Q: The target is a KTSC domain-containing protein from Gracilibacillus, possibly just one domain of it.

Target sequence: MMKTTTFNRQLWELNSFDSISYDKEKKLLCIYFFNGITLEFHSISEEIIFQFILETNKEGFIEERLKTTFPFHEVTCPSSVHLNM

Starting minibinder: NREFERARQAFKEVAQFFEDNALDRSGLKVLRRAYRATRRSLIRAYREAARAAERDESAREEARRVRRIIKEFTFESRAIIKRLEEKVRERERQ

Predicted complex (target, then binder):
Amino acid sequence: MMKTTTFNRQLWELNSFDSISYDKEKKLLCIYFFNGITLEFHSISEEIIFQFILETNKEGFIEERLKTTFPFHEVTCPSSVHLNM
Amino acid sequence: NREFERARQAFKEVAQFFEDNALDRSGLKVLRRAYRATRRSLIRAYREAARAAERDESAREEARRVRRIIKEFTFESRAIIKRLEEKVRERERQ
Repeated sequence: MMKTTTFNRQLWELNSFDSISYDKEKKLLCIYFFNGITLEFHSISEEIIFQFILETNKEGFIEERLKTTFPFHEVTCPSSVHLNM
Repeated sequence: NREFERARQAFKEVAQFFEDNALDRSGLKVLRRAYRATRRSLIRAYREAARAAERDESAREEARRVRRIIKEFTFESRAIIKRLEEKVRERERQ
């Protein structure tokens, strides 16, 4: 089960997201944006996660490092399970 | 200033993240590297502040503040790493 980590928005001066999840076995990083979009990055090692968490400009890291280096795709907010069984 | 407090808090956030999501021997290795790199950066910043305090007495308060931050960071981070090392050892025994 993926656990969501939330960063201190004020400390990191975050404007577009504050939450991520990481699955070590799948090397999958999910970044949950306030506009409802989720980016799913693949091939993300623990070292990259460490660099991301320590990065002062996290939004810049996403645009300049993650999107340019690793495969990713966009997912909209998951549907409520109440809608279709 | 704010940068040093960010470094202290960032290490706590990294440690909590690895405890919750990825804690094993490889995660501890990454965490120890983060500790050493962060500590080196803080010490370089302290040396710069100490040199400024030699030239300008008004900079002495900043040098003392950075020194205190390094002391607190070192104590807290070593305690965190020790606790997480024990958790990994316990997990491996099971």

A: Every structure and outcome here is a computer model's prediction, with nothing measured in a lab.

Q: How does the binder fare with Ala10Asp/Arg33His?

A: It ranks far worse, so the start remains the baseline. Ala10, in the binder's first helix, lies against target Trp12, and Arg33, in the second, forms a salt bridge with target Glu47. The mutant cannot be placed reliably. Crowding a charge against the tryptophan or giving up the salt bridge could be responsible.

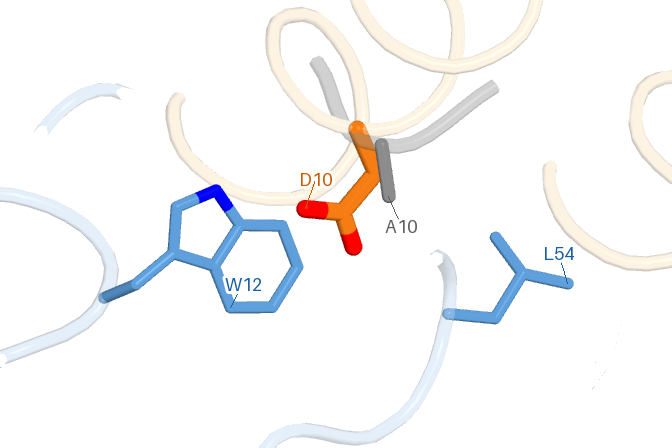
Ala10Asp near Trp12 and Leu54, with the old side chain gray, the new one orange and target residues blue. In every panel, a dashed line is a polar contact in that particular model; some don't hold up in repeat predictions, and the text doesn't count them.

Q: What about Glu13Lys, in the first helix?

A: It is predicted to be harmless, but no improvement, and is not kept. The glutamate hydrogen-bonds to target Trp12, while lysine lies along target Thr5 and Phe7 and bonds to the Thr6 backbone. Binder Gln9 takes over the bond to Trp12, which may even out the exchange.

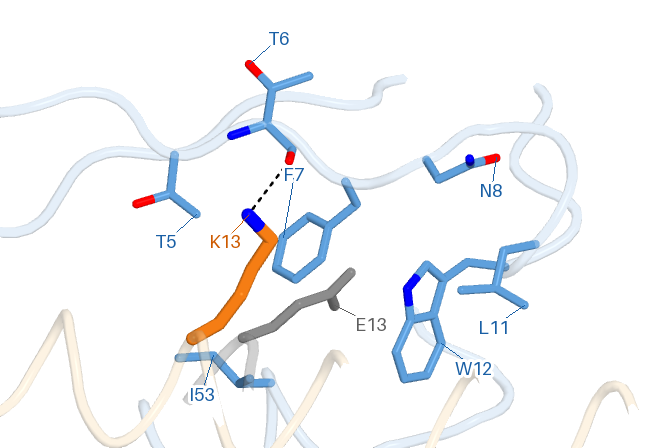
Glu13Lys among target Thr5, Thr6, Phe7 and Trp12.

Q: And Phe11Ile/Asp20Met/Gly27Leu?

A: The ranking hardly moves, and the baseline stays. In the first helix, position 11 loses a faint contact with target Leu54, and Met20 still touches target Lys3 but lacks aspartate's salt bridge. In the second, Leu27 reaches target Glu46, Glu47 and Phe50, where glycine only grazes Glu46. Gains and losses may cancel.

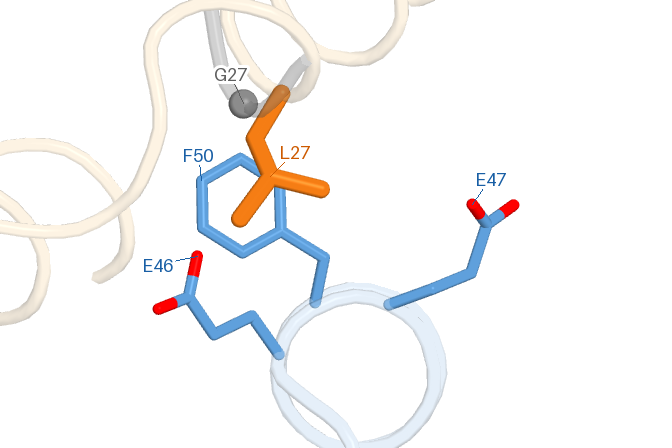
Gly27Leu by target Glu46, Glu47 and Phe50, with the old binder laid onto the new pose.

Q: What does Arg6Lys/Gly27Asn do?

A: The pair is predicted to be harmful and is dropped. Arg6, early in the first helix, touches target Leu11 and Thr56, hydrogen-bonds to the Leu11 backbone and pairs with target Glu13. Lysine keeps the charge but may not reproduce that geometry. With no dependable pose and position 27 also changed, the cause is uncertain.

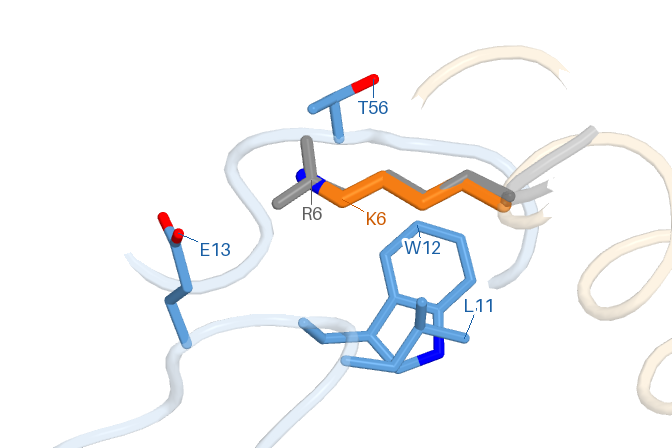
Arg6Lys beside target Leu11, Trp12, Glu13 and Thr56.

Q: How about Glu5Leu/Val14Leu, both in the first helix?

A: This mutant ranks better and becomes the baseline. Leu5 brushes target Leu11, where glutamate has no stable contact. Leu14 keeps valine's contacts with target Phe50 and Ile53, though not Leu54, and binder Gln9 and Glu13 gain contacts along the target's Phe7–Asn8 loop. The helix may sit more snugly, but neither swap can be credited alone.

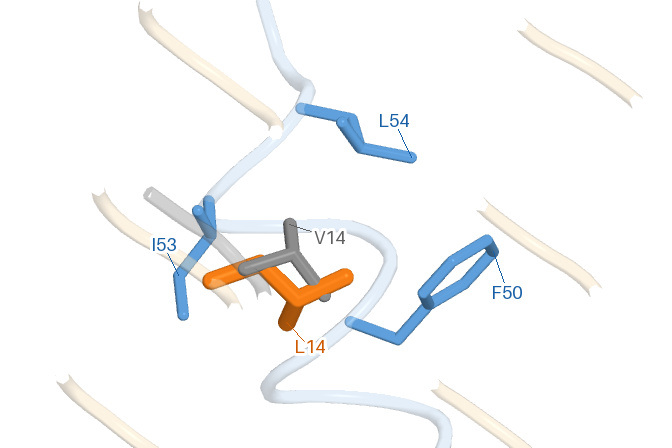
Val14Leu facing target Phe50, Ile53 and Leu54.

Q: What happens with Val30Ile, in the second helix?

A: It is predicted to be helpful and joins the baseline. Valine rests on target Phe50, and isoleucine reaches Glu46 as well. Its extra carbon probably fills space against the target's helix while preserving the branched, hydrophobic shape.

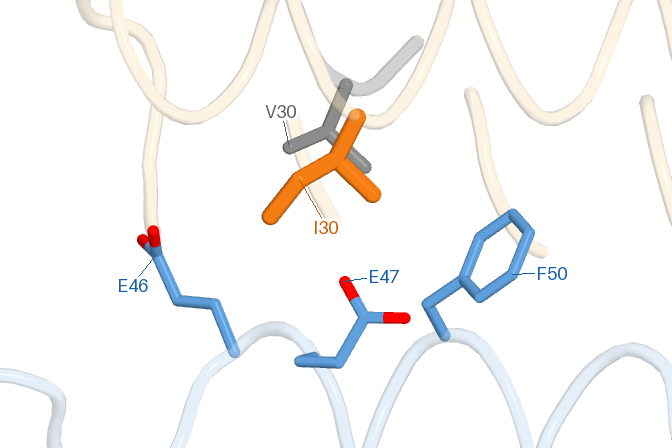
Val30Ile next to target Glu46, Glu47 and Phe50.

Q: And Arg6Leu/Glu13Leu/Arg33Phe?

A: That ranks worse and is set aside. All three new side chains find nonpolar partners on the target: Leu6 has Leu11 and Trp12, Leu13 has Phe7, and Phe33 has Phe50. But both arginine salt bridges disappear, along with these positions' hydrogen bonds to Trp12 and the Leu11 and Asn8 backbones. Packing apparently cannot make up for that combined loss.

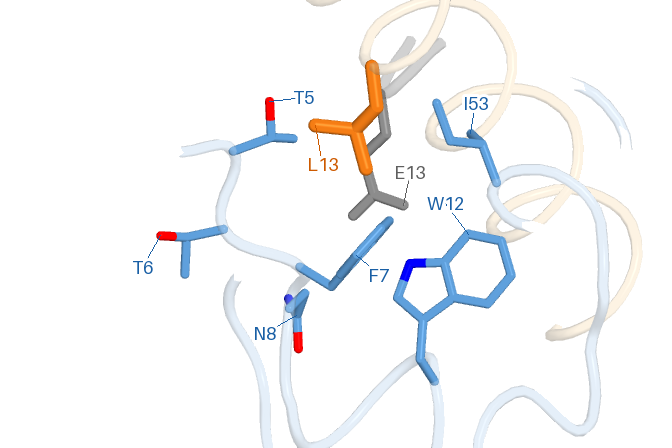
Glu13Leu near target Phe7, Asn8 and Trp12.

Q: What about Phe17Trp, in the first helix?

A: The ranking is far worse, so phenylalanine stays. It nestles among target Tyr22, Ile49 and Ile53, whereas the tryptophan mutant has no trustworthy pose. The larger double ring probably does not fit this hydrophobic pocket.

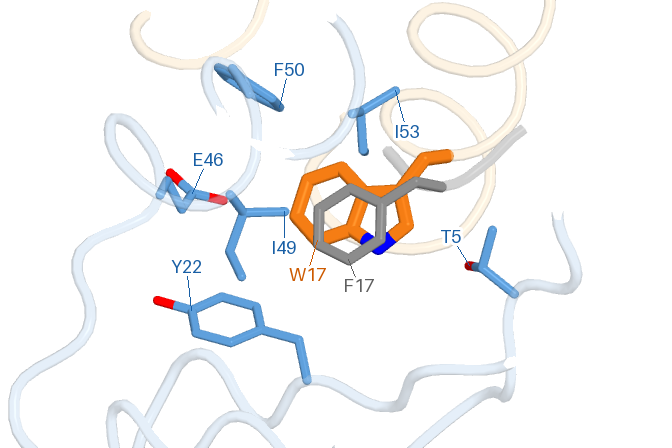
Phe17Trp amid target Tyr22, Ile49, Phe50 and Ile53.

Q: How does Arg6Gln/Ala34Gly/Ser41Arg come out?

A: It ranks better, and all three swaps carry forward. Gln6 loses the target's Glu13 and Thr56 but keeps Leu11, Trp12 and the backbone hydrogen bond, so the salt bridge looks dispensable. In the second helix, Gly34 only skims target Phe50, which alanine rests on, and Arg41 just reaches target Leu54 and Thr56, unlike serine. These contacts do not clearly explain the gain.

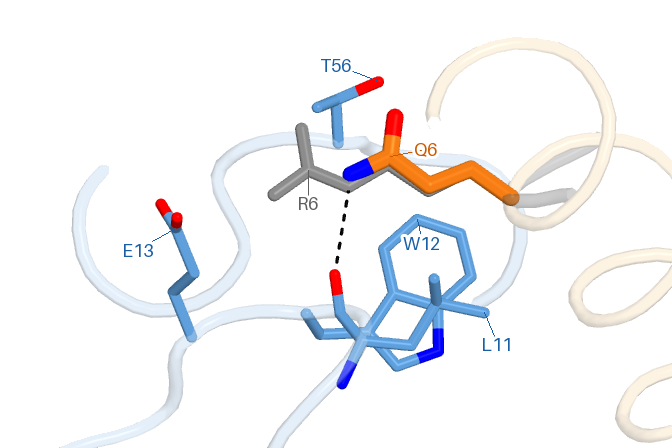
Arg6Gln beside target Leu11, Trp12, Glu13 and Thr56.

Q: What of Glu13Ile/Phe18Pro?

A: Together they are predicted to be very harmful, and the baseline holds. Ile13 touches target Thr5, Phe7 and Ile53 but cannot make glutamate's hydrogen bonds to Asn8 and Trp12. Pro18 gives up phenylalanine's contact with target Glu46. Proline also lacks a backbone amide hydrogen, so it may distort the first helix.

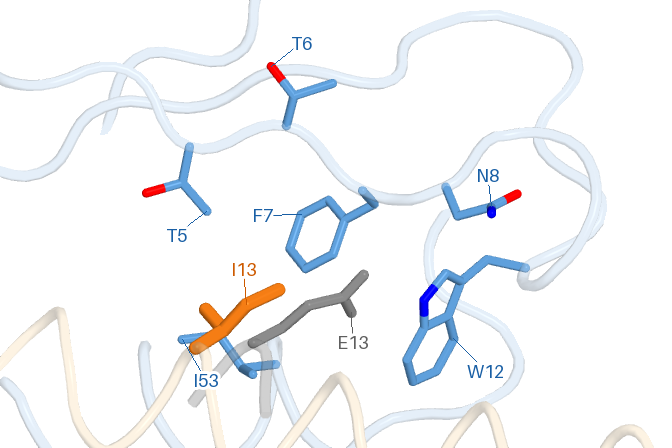
Glu13Ile near target Thr5, Phe7, Asn8, Trp12 and Ile53.

Q: And Asp20Asn/Ala37Val?

A: The mutant ranks better and is the new baseline. Asn20 touches target Lys3 as aspartate does, whose salt bridge is already absent in the preceding baseline. Val37, in the second helix, edges up to target Phe50 and Leu54, which alanine does not steadily reach. Extra hydrophobic cover may help, though the swaps are not separated.

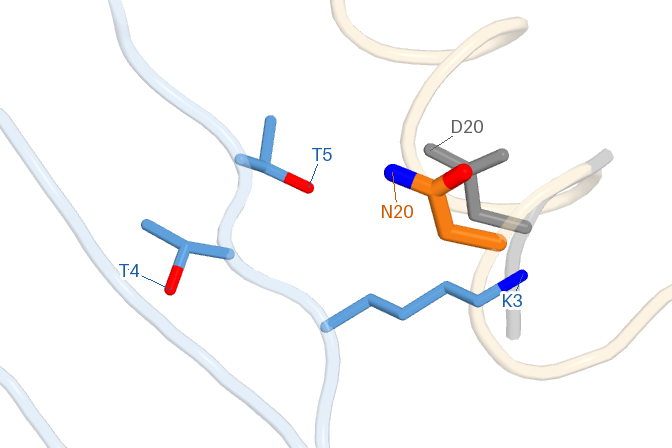
Asp20Asn by target Lys3, Thr4 and Thr5.

Q: What does Lys29Arg do, in the second helix?

A: It is predicted to be neutral and is not adopted. Neither side chain has a lasting contact with the target, and the charge is unchanged.

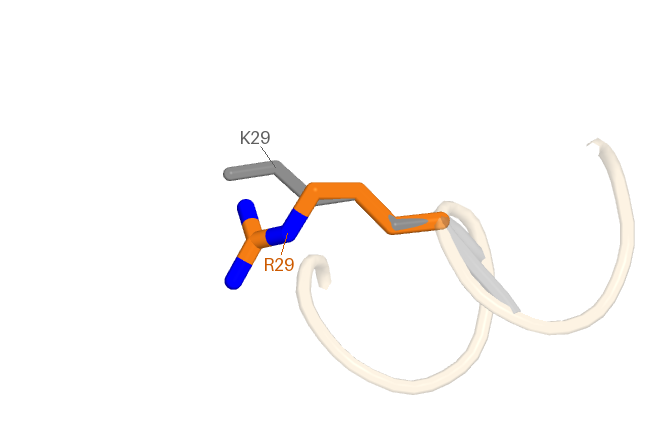
Lys29Arg, with no target residue close enough to draw.

Q: How about Phe18Tyr/Arg33Gln?

A: This ranks far worse and is discarded. Tyr18 only grazes target Glu46, against which phenylalanine sits. Gln33 loses the salt bridge to target Glu47 and most of the contact with Phe50, and binder Ser26 loses its hydrogen bond to target Lys24. Either swap could be loosening this end of the interface.

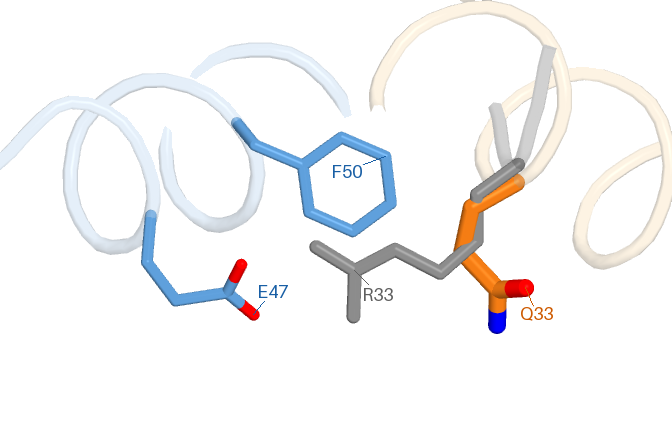
Arg33Gln opposite target Glu47 and Phe50.

Q: And Arg33Trp/Val37Met?

A: Both are left behind, as the mutant ranks far worse. Trp33 still lies on target Phe50 but offers Glu47 no positive charge. Met37 loses valine's light contact with target Phe50 and Leu54. Bulk seems a poor substitute for the salt bridge, although methionine may share the blame.

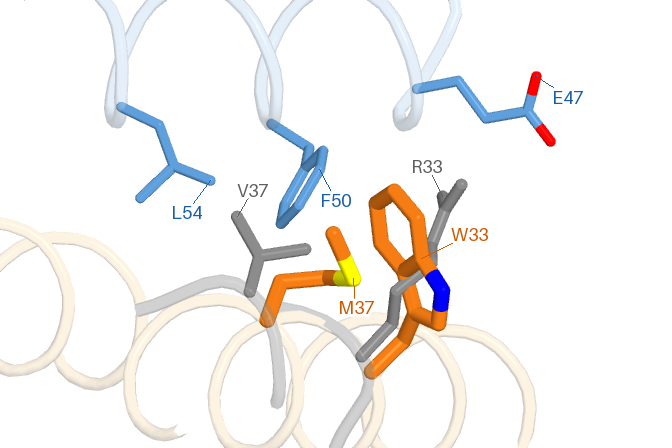
Arg33Trp and Val37Met near target Glu47, Phe50 and Leu54.

Q: What happens with Gln9Asp/Asn20Leu/Asn21Gln, all in the first helix?

A: The set is predicted to be very harmful and is not kept. The shorter Asp9 retains target Leu11 but loses Asn8, while positions 20 and 21 still touch target Lys3 and Tyr22. Binder Ala10 loses target Leu54, and binder Ser26 its bond to Lys24. These modest changes do not fully explain so large a drop.

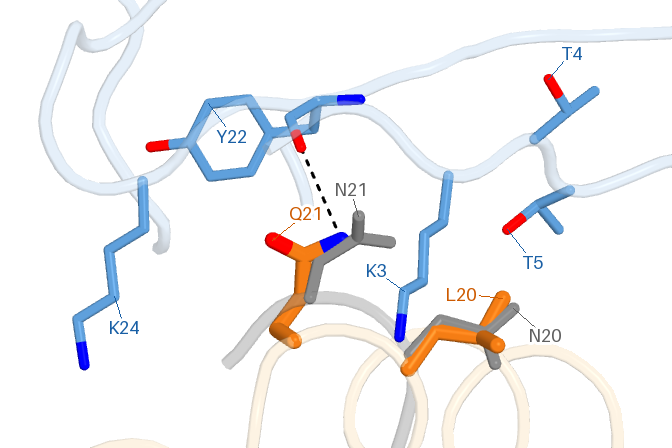
Asn20Leu and Asn21Gln near target Lys3, Tyr22 and Lys24.

Q: What about Ala10Lys/Ile30Val?

A: It ranks far worse, leaving the baseline unchanged. Lys10 keeps alanine's contacts with target Trp12 and Leu54 and adds hydrogen bonds to Thr56 and the Leu54 backbone. Yet binder Gln6 loses its bond to the Leu11 backbone, suggesting that the long side chain nudges the helix aside. Val30 also loses target Glu46, undoing an earlier helpful swap.

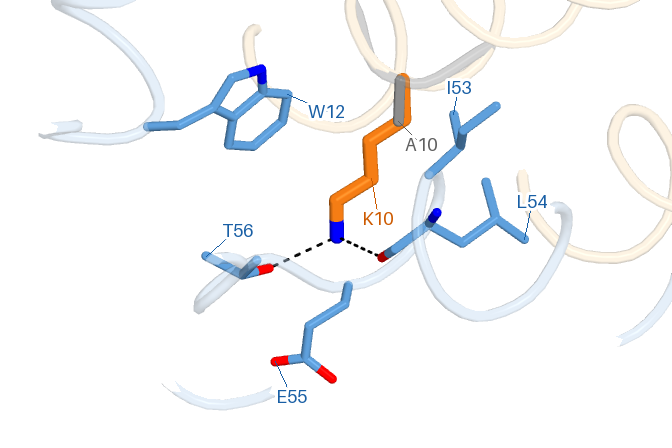
Ala10Lys among target Trp12, Leu54 and Thr56.

Q: And Phe4Ala/Phe75Val?

A: These are predicted to be helpful and are kept. Neither position, in the first and third helices respectively, steadily touches the target before or after, so contacts do not explain the gain. An effect on the binder's own fold is possible.

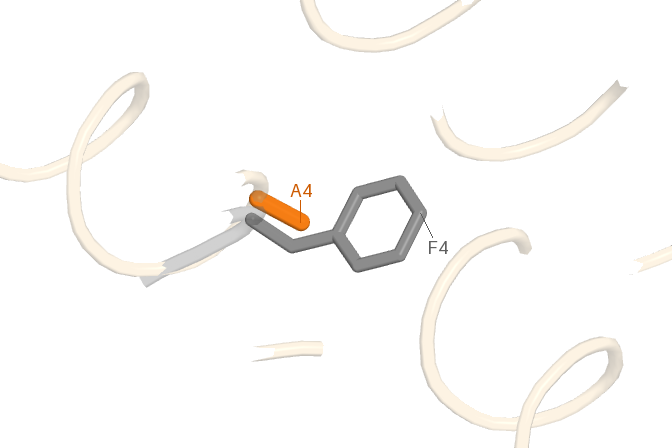
Phe4Ala, with no target residue near enough to show.

Q: Which design is best overall?

A: That last mutant, which ranks far better than the start and has a confidently predicted interface. It carries Phe4Ala/Glu5Leu/Arg6Gln/Val14Leu/Asp20Asn/Val30Ile/Ala34Gly/Ala37Val/Ser41Arg/Phe75Val.

Final sequence: NREALQARQAFKELAQFFENNALDRSGLKILRRGYRVTRRRLIRAYREAARAAERDESAREEARRVRRIIKEFTVESRAIIKRLEEKVRERERQ

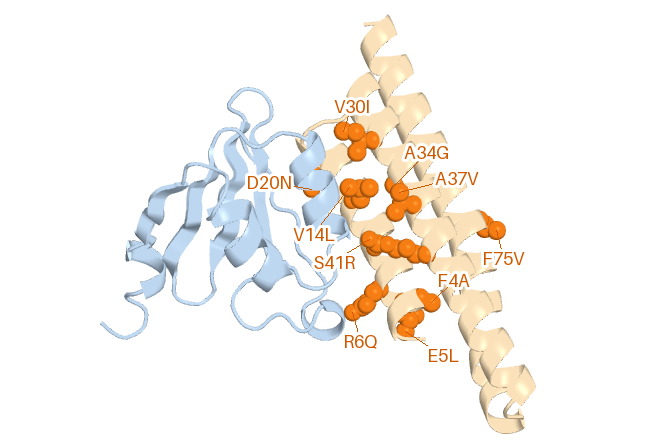
The final complex, with the target pale blue, the binder pale orange and side chains that differ from the start as orange spheres.

Q: What does this target want from a binder?

A: The predictions favor closely fitted hydrophobic side chains against the target helix bearing Ile49, Phe50, Ile53 and Leu54. On the binder, that means phenylalanine rather than tryptophan at 17 and isoleucine rather than valine at 30. With less direct evidence, they also favor Leu14, Phe18, Val37 and a small Ala10 against target Trp12.

Around this core they favor polar partners: Gln6 bonding to the target's Leu11 backbone, Gln9 beside target Asn8, and Arg33 pairing with target Glu47. Binder position 13 accepts glutamate or lysine, both of which hydrogen-bond to the target. In the final model, binder Arg2 also pairs with target Glu13, and binder Arg41 bonds to the Leu54 backbone.

The predictions discourage larger, charged residues at 10, proline within the first helix, replacing Arg33, and trading several polar contacts for hydrophobic bulk. Those warnings all come from combined swaps, so each is tentative.